A nanobody on the strands of superoxide dismutase, one mutant at a time

The target is Cu-Zn superoxide dismutase, the enzyme that turns superoxide into oxygen and hydrogen peroxide. The binder is a nanobody, a single antibody domain that reaches its target mostly through three loops, CDR1, CDR2 and CDR3. Everything said here about structure and binding is inferred by computation; none of it was measured.

Target sequence: MYQSYSYPNNNCYAYPHAQSLAVAYIKGGPLQPEIQGSVWFKEVPGGTEVYVEVKGLPPYQPATNDDAPVGPHGFHLHEFGSCEVSDPEDPFQQAGEHWAPHGQPHGNHAGDFPVLFSNNGYARMSFFTNKFKPADAIGKAVIIHKNPDDYRSQPAGDAGKRLACGIVQWYC

The site is mostly a face of β-strands. Target residues Leu21, Tyr25, Lys27, Trp40, Lys42, Tyr51, Glu53, Arg124 and Met125 lie on strands, while His17, Ala18, Tyr171 and Cys172 sit in loops at the margins. It is a surface rich in aromatic rings, with charges scattered among them.

Starting nanobody: QVQLQESGGGLVQAGGSLRLSCAASGSSSTIDRMGWYRQAPGKQREFVAISLEAFTLYAGSVKGRFTISRDNAKNTVYLQMNSLEPEDTAVYYCNVRVNDKDYWGQGTQVTVSA

Folding the sequences together gives this model.
Amino acid sequence: MYQSYSYPNNNCYAYPHAQSLAVAYIKGGPLQPEIQGSVWFKEVPGGTEVYVEVKGLPPYQPATNDDAPVGPHGFHLHEFGSCEVSDPEDPFQQAGEHWAPHGQPHGNHAGDFPVLFSNNGYARMSFFTNKFKPADAIGKAVIIHKNPDDYRSQPAGDAGKRLACGIVQWYC
Amino acid sequence: QVQLQESGGGLVQAGGSLRLSCAASGSSSTIDRMGWYRQAPGKQREFVAISLEAFTLYAGSVKGRFTISRDNAKNTVYLQMNSLEPEDTAVYYCNVRVNDKDYWGQGTQVTVSA
Repeated sequence: MYQSYSYPNNNCYAYPHAQSLAVAYIKGGPLQPEIQGSVWFKEVPGGTEVYVEVKGLPPYQPATNDDAPVGPHGFHLHEFGSCEVSDPEDPFQQAGEHWAPHGQPHGNHAGDFPVLFSNNGYARMSFFTNKFKPADAIGKAVIIHKNPDDYRSQPAGDAGKRLACGIVQWYC
Repeated sequence: QVQLQESGGGLVQAGGSLRLSCAASGSSSTIDRMGWYRQAPGKQREFVAISLEAFTLYAGSVKGRFTISRDNAKNTVYLQMNSLEPEDTAVYYCNVRVNDKDYWGQGTQVTVSA
């Protein structure tokens, strides 16, 4: 079971000057409902520190002749803040493409993150990026994909179906 | 329904230390997240420190001076505040998250005199 896009109204949007911390609460869609977690965006000198804690990822499956591997999981910011499912077999298309504010190719988008490695369904990771501040990410969607991001294929790194989504909001 | 009890606030001179405590009661579920916020008079509430499962996050203004810690057996979170400055004067609020709901304490006053 998954939620519609009716996220709570975030009154923290009215606190523009003191906010240096944003969060996306991650919920699994119809292809992997077990996923839950959070992605945190902390402003630091020169950019953003990103902190990820997620559980309920599917078991790793190696590639076969007919199927791409399941995991490590593609992990991106997408341009529109919608976690609407619409098509349960191809969910979260309303989030649009990877967020690319400078028109760069995939592999160098502001929203292109390192893949998530599943450890019996659990993943955690932190990294630094200078490509955006937390304020720039507000209202974008964080999406976890089924397949690995190869960081080479255009436009999306061949990362496959979208398993989970969360909208970036200020943390109050 | 989770109830939170903060303690440890008070008056201290600049350069001093205080340790805040927040005990959570009434939850049969595991507490997902514990943290501290503060609100100075005439200002908006701001994040101070958050203890996630794998990470600890601090506001830039307190990093290196404040340390958050948890005692999971007692469902208690602490905030050790060292090298206090007058700008740290605020009401400090405990926050916990259980089953996708946030709970807030009533706050404890911290006053740092010059």

Both chains are numbered sequentially from their first residue, not by an antibody scheme. This nanobody is the first lead, and each mutant is compared with the lead of the moment.

Problem: What's the verdict on Glu53Ile plus Phe55Tyr, both in the binder's CDR2?

Solution: Unfavourable, with binding predicted to be much weaker. The lead stays as it is. In the lead, the binder's Glu53 makes a backbone hydrogen bond to the target's Glu53, though the two acids sit uncomfortably close. Its Phe55 packs against the target's Tyr51, Glu53, Arg124, Met125 and Ser126. The mutant has no reliably modelled placement, so its contacts can't be read. Isoleucine removes the clash of charges and tyrosine adds a hydroxyl to the ring, but the pair can't tell us which edit hurts.

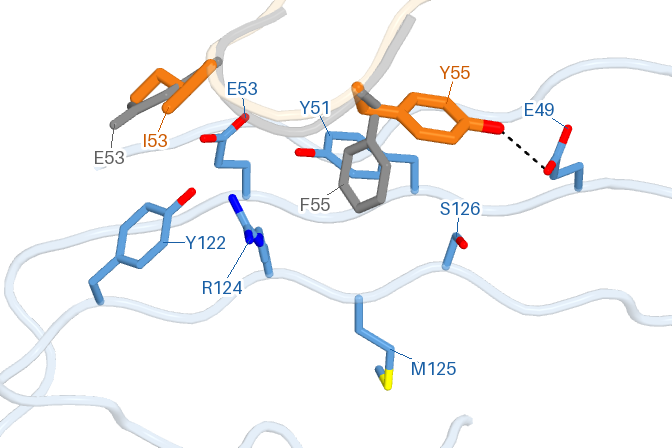
Glu53Ile and Phe55Tyr, with the old side chains in gray, the new ones in orange and target residues including Tyr51, Glu53 and Arg124 in blue. Throughout, dashed lines are the polar contacts of just the one model drawn; only those that persist from model to model count as bonds in the text.

Problem: Can you tell me, please, whether binding to the target gets worse or better with the Leu52Met, Asp100Ser mutant?

Solution: Much worse, most likely, so neither edit is kept. The binder's Leu52, in CDR2, packs on the target's Trp40 and Glu53, and its Asp100, in CDR3, forms a salt bridge with the target's Lys27. Methionine is still greasy, whereas serine has no charge to offer Lys27. Again the model finds no trustworthy pose, and the contacts don't explain so large a predicted loss.

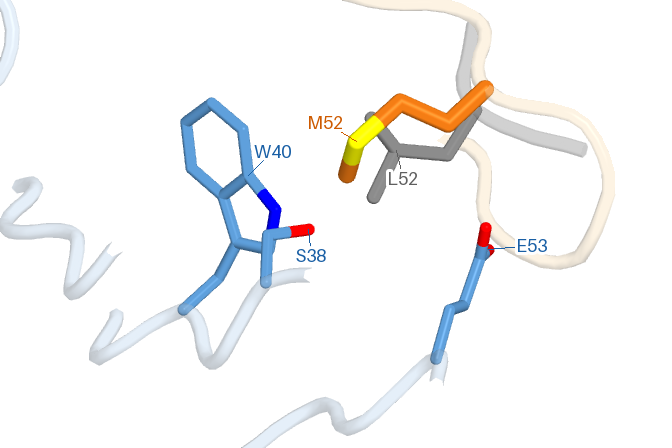
Leu52Met laid onto the earlier design's pose, near the target's Ser38, Trp40 and Glu53.

Problem: Statement: Ala54Pro with Phe55Tyr would impair recognition of the target. True?

Solution: True; recognition is predicted to be badly impaired, and the lead stands. The binder's Ala54 is a small CDR2 residue that makes a backbone hydrogen bond to the target's Glu53 and packs on Glu53 and Arg124. Next to it, Phe55 covers the patch from Tyr51 to Ser126. The mutant's pose is too uncertain to interpret. One plausible reason is that proline stiffens the chain just where the loop bonds through its backbone, though Phe55Tyr may share the blame.

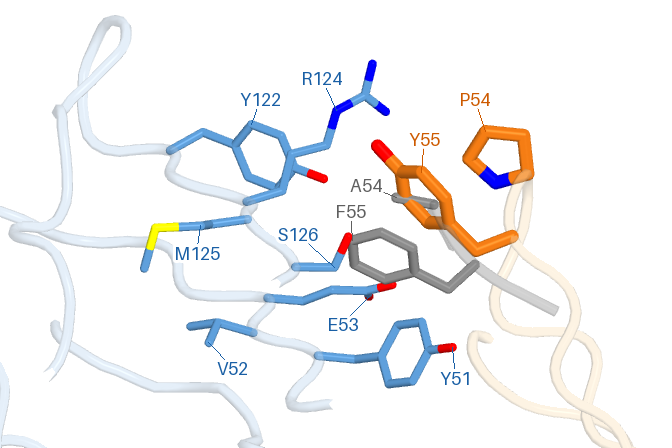
Ala54Pro and Phe55Tyr laid onto the earlier design's pose, with the target's Tyr51, Glu53, Arg124 and Met125 among the residues drawn.

Problem: What do Tyr58Leu and Asp100Leu, made together, do to the strength of the complex?

Solution: They weaken it greatly, by prediction, and both are dropped. The binder's Tyr58, at the end of CDR2, makes a backbone hydrogen bond to the target's Lys42, a bond that doesn't depend directly on the side chain. Asp100 pairs with the target's Lys27, which leucine cannot do. With no dependable pose for the mutant, it stays open whether the lost ring, the lost charge or something else is responsible.

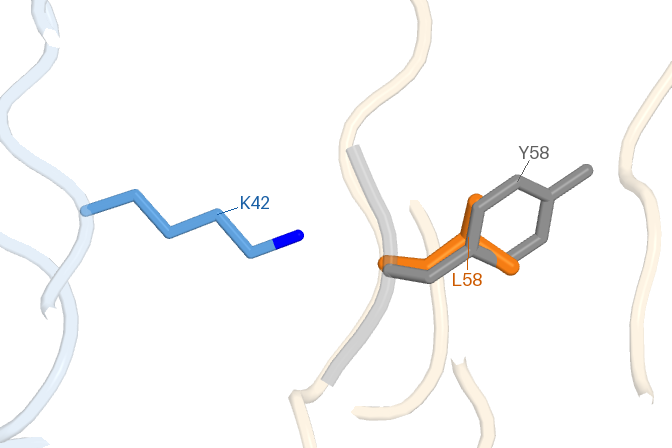
Tyr58Leu beside the target's Lys42.

Problem: Would you keep the Ile50Arg, Asp100Tyr mutant or drop it?

Solution: Drop it; binding is predicted to suffer severely. The binder's Ile50 is a greasy CDR2 residue resting on the ring of the target's Tyr171, while Asp100 holds its salt bridge to Lys27. No confident arrangement emerges for the mutant. The likelier culprit is Ile50Arg, since a long, charged side chain is a poor stand-in for a compact greasy one, but Asp100Tyr changes at the same time and can't be cleared.

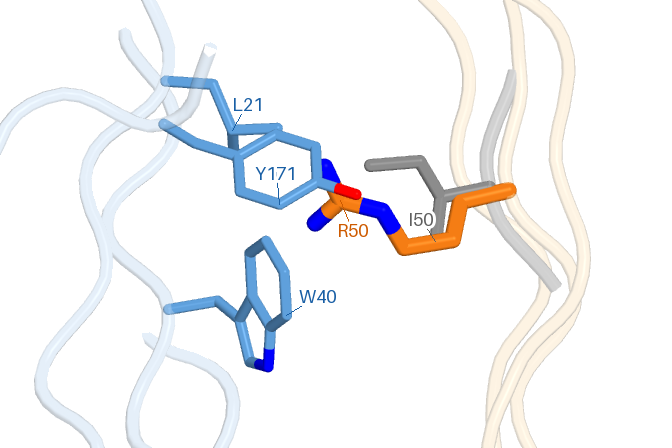
Ile50Arg laid onto the earlier design's pose, near the target's Leu21, Trp40 and Tyr171.

Problem: Does the Arg33His, Leu57Met mutant outperform the current lead at binding?

Solution: Yes, it is predicted to outperform it by a wide margin. Both edits are carried forward in a new lead. The binder's Arg33, in CDR1, hydrogen-bonds to the target's Tyr25 and Tyr171 and packs on Trp40 and Tyr171. His33 keeps that packing and the bond to Tyr25 but gives up the one to Tyr171. The binder's Tyr37 makes up for it with a side-chain hydrogen bond to the backbone of Tyr171. In CDR2, Leu57 touches only the target's Tyr51, while Met57 reaches Trp40 too. A smaller, aromatic histidine may simply suit this ring-rich patch better than arginine, though the two edits' shares can't be separated.

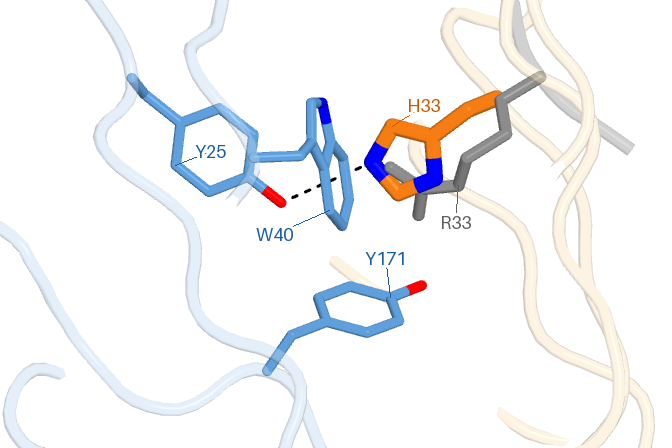
Arg33His among the target's Tyr25, Trp40 and Tyr171.

Problem: What's the verdict on Ile50Ala plus Asp102Trp?

Solution: Unfavourable, with much weaker binding predicted; the lead is unchanged. In this lead, the binder's Ile50 packs on the target's Trp40 and Tyr171, and Ala50 holds on to neither. Trp102, in CDR3, does gain packing on the target's Tyr25 and Tyr171, where Asp102 made only glancing contact. But the pose shifts, and the binder's His33 loses its hydrogen bond to Tyr25 and its packing on Tyr171. Alanine is probably too small to fill the space isoleucine leaves, and the new tryptophan doesn't make up for it.

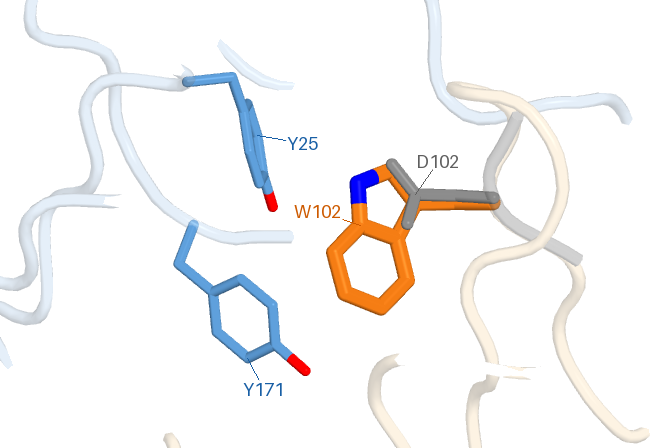
Asp102Trp beside the target's Tyr25 and Tyr171.

Problem: Can you tell me, please, whether binding to the target gets worse or better with the Leu52Phe, Ala54Met mutant?

Solution: Much worse, most likely, and neither edit is adopted. Phe52 still packs on the target's Trp40 but leaves Glu53. Met54 keeps the backbone bond to Glu53, adds one to Arg124, and packs on Tyr122 and Arg124. Locally that looks like a gain. Elsewhere, though, the binder's Phe55 comes away from the target's Met125 and Ser126, and Tyr37 comes away from Cys172. Two larger side chains may be pushing the loop out of its fit.

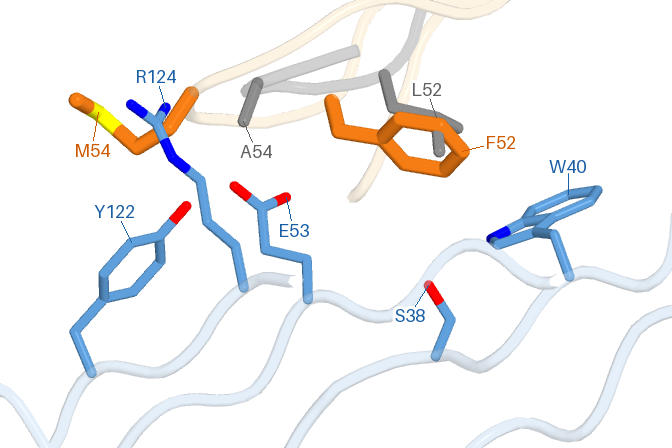
Leu52Phe and Ala54Met, with the target's Trp40, Glu53, Tyr122 and Arg124 among the residues drawn.

Problem: Statement: Asn95Ile with Asp100Met would impair recognition of the target. True?

Solution: Not true; recognition is predicted to hold steady. With no gain to show, the lead stays. The binder's Asn95, in CDR3, trades a hydrogen bond to the target's Tyr171 for greasy packing on the same residue. Met100 finds no lasting partner, so the salt bridge to Lys27 disappears. His33 moves its hydrogen bond from the target's Tyr25 to Tyr171. It seems the charge pair adds little here, or else the new packing covers its loss.

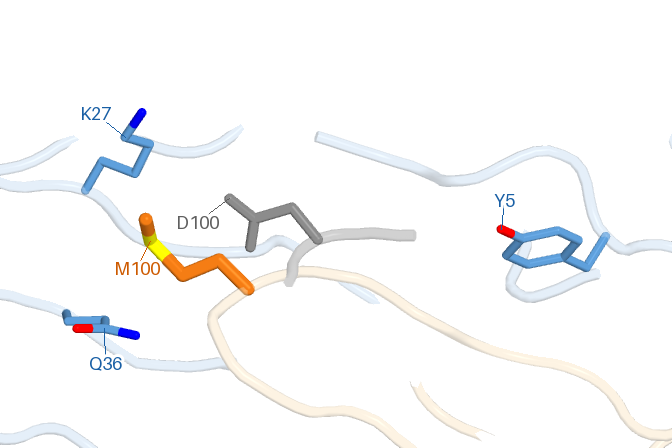
Asp100Met near the target's Tyr5, Lys27 and Gln36.

Problem: What do Leu52Ile and Met57Ser do to the strength of the complex?

Solution: They weaken it, according to the models, and the lead is kept. Ile52 stays on the target's Trp40 but loses Glu53. Ser57 gives up both Trp40 and Tyr51 and only grazes Leu21, and the nanobody settles into a different pose. A short, polar serine is likely a poor cover for aromatic rings, although the change at 52 may contribute.

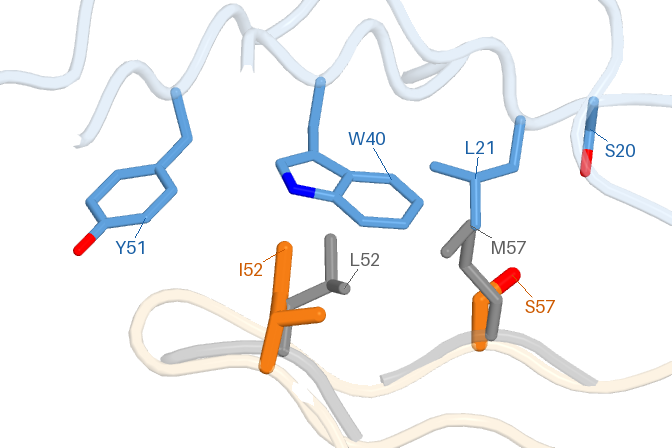
Leu52Ile and Met57Ser, with the old binder laid onto the new pose, near the target's Leu21, Trp40 and Tyr51.

Problem: Would you keep the Val98Ile, Asp100Ser mutant or drop it?

Solution: Either way; binding isn't expected to shift. The lead therefore goes on without these edits. The binder's residue 98, in CDR3, has no steady contact with the target as valine or as isoleucine. Ser100 cannot pair with the target's Lys27, so the salt bridge goes, and the pose moves somewhat. This is another hint that the charge pair can be spared in this lead.

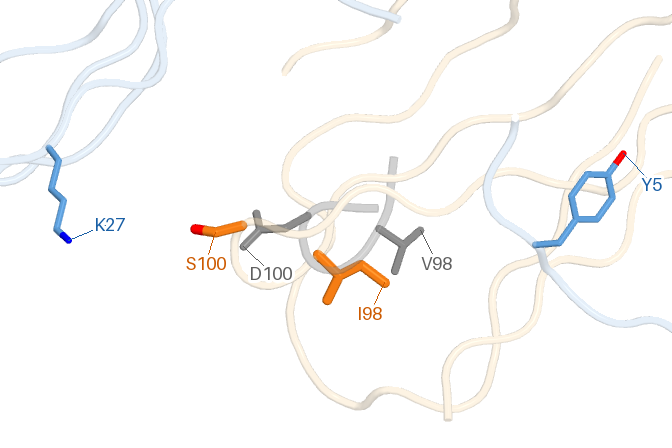
Val98Ile and Asp100Ser near the target's Tyr5 and Lys27.

Problem: Does the Met57Ile, Asp102Ile mutant outperform the current lead at binding?

Solution: Yes, it is predicted to outperform it, and both edits go into a new lead. Ile57 keeps Met57's packing on the target's Trp40 and Tyr51 and adds Lys42. Ile102 packs on Tyr171, where Asp102 hardly made contact. The one loss is the binder's Tyr37 leaving Cys172. Replacing a charged side chain with a greasy one beside an aromatic ring is a sensible explanation, but the gain belongs to the pair.

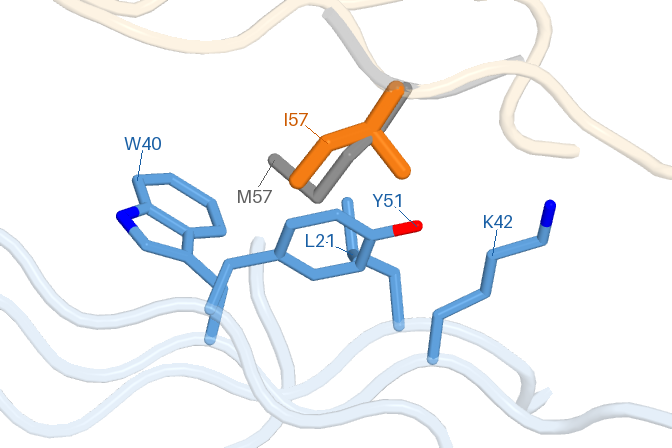
Met57Ile over the target's Trp40, Lys42 and Tyr51.

Problem: What's the verdict on Thr30Glu plus Ile57Leu?

Solution: Neutral. Binding is predicted to be unchanged, and the lead keeps its threonine and isoleucine. The binder's residue 30, in CDR1, doesn't hold a target contact before or after. Leu57 keeps Tyr51 but lets go of the target's Trp40 and Lys42, and Leu52 drops its contact with Glu53. In return, Ile102 picks up Cys172. Leucine is as greasy as isoleucine, which may be why the swap costs so little.

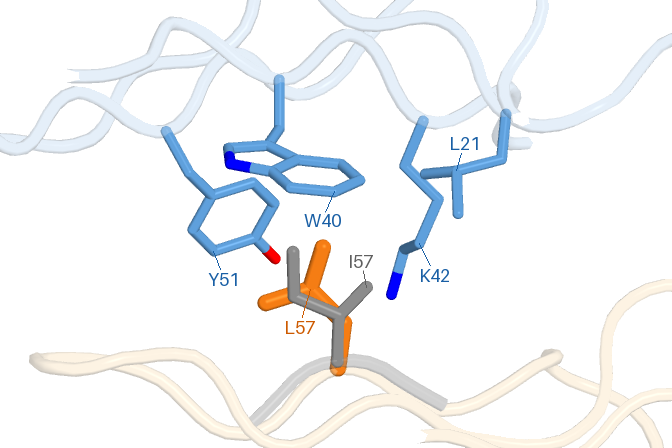
Ile57Leu near the target's Trp40, Lys42 and Tyr51.

Problem: Can you tell me, please, whether binding to the target gets worse or better with the Ile57Thr, Tyr58Ile mutant?

Solution: Worse, most likely, so the lead remains. On paper the mutant gains hydrogen bonds: Thr57 bonds to the target's Lys42 and Tyr51, and the binder's Phe55 adds a backbone bond to Glu53. Ile58 even keeps the backbone bond to Lys42. What goes missing is residue 57's packing on Trp40. Perhaps the more polar threonine pays more to leave water than its new bonds return, though the lost Tyr58 ring may matter too.

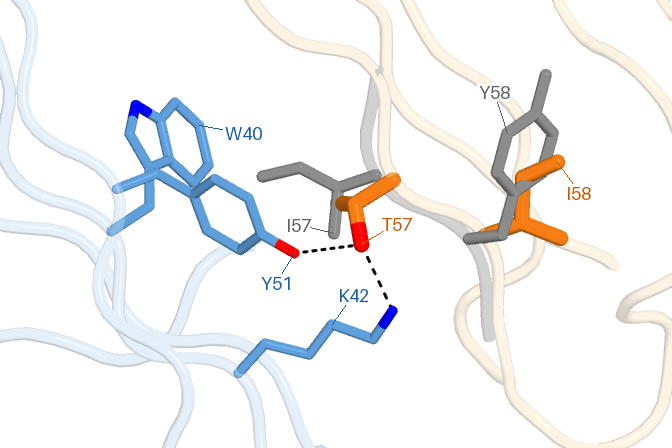
Ile57Thr and Tyr58Ile beside the target's Trp40, Lys42 and Tyr51.

Problem: Statement: Leu52Gln with Glu53Val would impair recognition of the target. True?

Solution: True; recognition is predicted to be impaired, and neither edit is kept. Gln52 hydrogen-bonds to the target's Ser38 and Glu53 but no longer packs on Trp40. Val53 ends the crowding of like charges, yet the backbone bond to the target's Glu53 is lost as well. The binder's Ala54 also loses its backbone bond to Glu53, and Phe55 slides from Glu53 onto Trp40. A polar side chain at 52 is probably a weak match for Trp40, but the two edits can't be told apart.

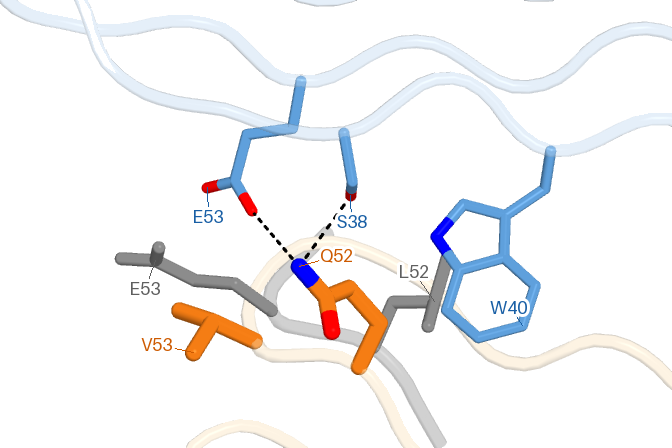
Leu52Gln and Glu53Val near the target's Ser38, Trp40 and Glu53.

Problem: What do Ile50Val and Phe55Trp do to the strength of the complex?

Solution: Nothing notable, by prediction, so the lead carries on unedited. Val50 keeps the target's Trp40 but loses Tyr171. Trp55 stays on Tyr51, Met125 and Ser126, and its side chain hydrogen-bonds to the backbone of Val52, while contact with Glu53 and Arg124 goes. The pose shifts a little. Both replacements stay broadly similar in character, greasy at 50 and aromatic at 55, which may explain the balance.

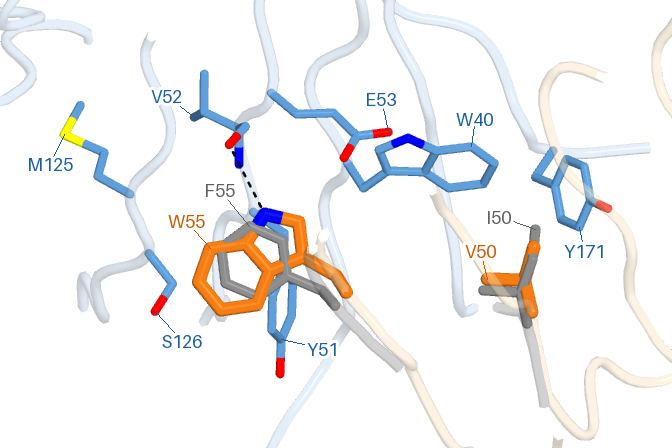
Ile50Val and Phe55Trp, with the target's Trp40, Tyr51, Val52 and Tyr171 among the residues drawn.

Problem: Would you keep the Ile57Leu, Arg97Tyr mutant or drop it?

Solution: Either way; binding isn't predicted to change, and the lead stays put. Leu57 keeps the target's Lys42 and Tyr51 but not Trp40. The binder's Arg97, in CDR3, packs on Tyr25 while sitting close to the like-charged Lys27. Tyr97 keeps the packing and sheds the charge. Against that, the pose shifts and the binder's framework Arg45 loses His17 and its backbone bond with Ala18. The gains and losses seem to cancel.

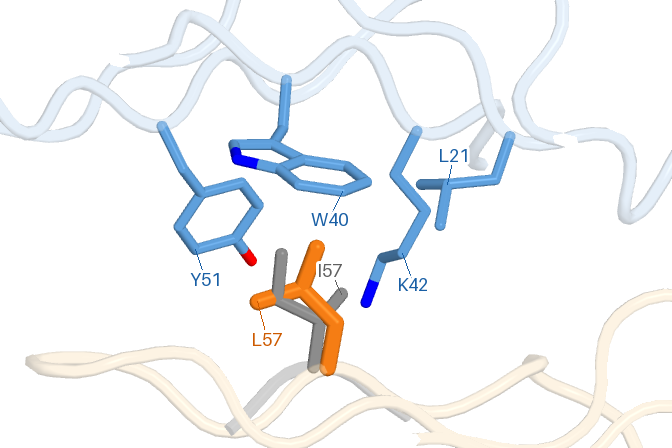
Ile57Leu near the target's Leu21, Trp40, Lys42 and Tyr51.

Problem: Does the Ser28Asp, Ile102Leu mutant outperform the current lead at binding?

Solution: No, they are predicted to perform alike, and the lead is left as it was. The binder's residue 28, in CDR1, has no steady target contact in either form. Leu102 packs on Tyr171, as Ile102 does, and adds Cys172. The two side chains are equally greasy and similar in size, so a near tie is unsurprising.

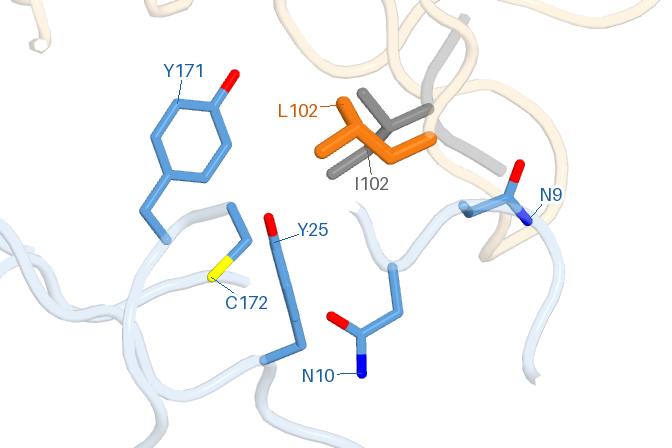
Ile102Leu near the target's Tyr25, Tyr171 and Cys172.

The best design overall is therefore the lead carrying Arg33His, Leu57Ile and Asp102Ile. It is predicted to bind far better than the starting nanobody.

Final nanobody: QVQLQESGGGLVQAGGSLRLSCAASGSSSTIDHMGWYRQAPGKQREFVAISLEAFTIYAGSVKGRFTISRDNAKNTVYLQMNSLEPEDTAVYYCNVRVNDKIYWGQGTQVTVSA

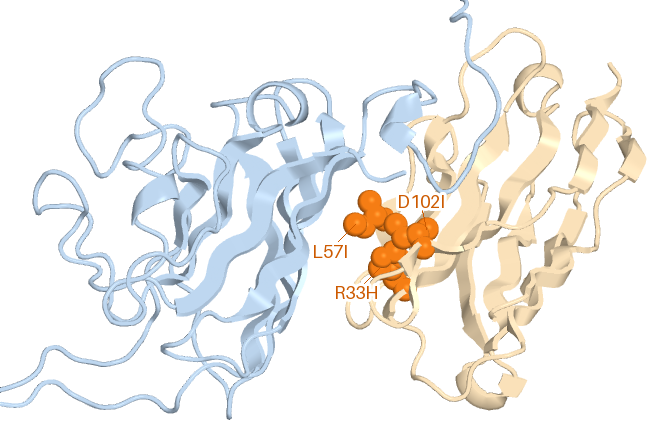
The whole final complex, with the target in pale blue, the binder in pale orange and the side chains that differ from the start as orange spheres.

What does this target want from a binder? The predictions favor greasy side chains over its aromatic rings. At binder position 57, facing Trp40, Lys42 and Tyr51, isoleucine or leucine does well, while serine and threonine appear only in weaker pairs. Position 102, beside Tyr171, accepts isoleucine or leucine. Position 50 suits isoleucine, with valine tolerated; arginine and alanine both sit in much weaker pairs.

The rest of CDR2 looks less forgiving. Leucine is the safest choice at 52, since methionine, phenylalanine, isoleucine and glutamine all came in losing pairs. Alanine is favored at 54, where proline and methionine fared badly. Position 55 wants a large aromatic: phenylalanine or tryptophan, with tyrosine doubtful. Keeping Glu53 and Tyr58 is prudent too, even though Glu53 sits near a like charge. Each of these edits had a partner, so the individual blame remains uncertain.

At 33, histidine fits well between Tyr25, Trp40 and Tyr171. The salt bridge from Asp100 to Lys27 looks optional in the improved lead, although edits there accompanied heavy losses in the starting design. Above all, avoid trading greasy cover over Trp40 for extra hydrogen bonds: where that was tried, at 52 and 57, the predictions went the wrong way.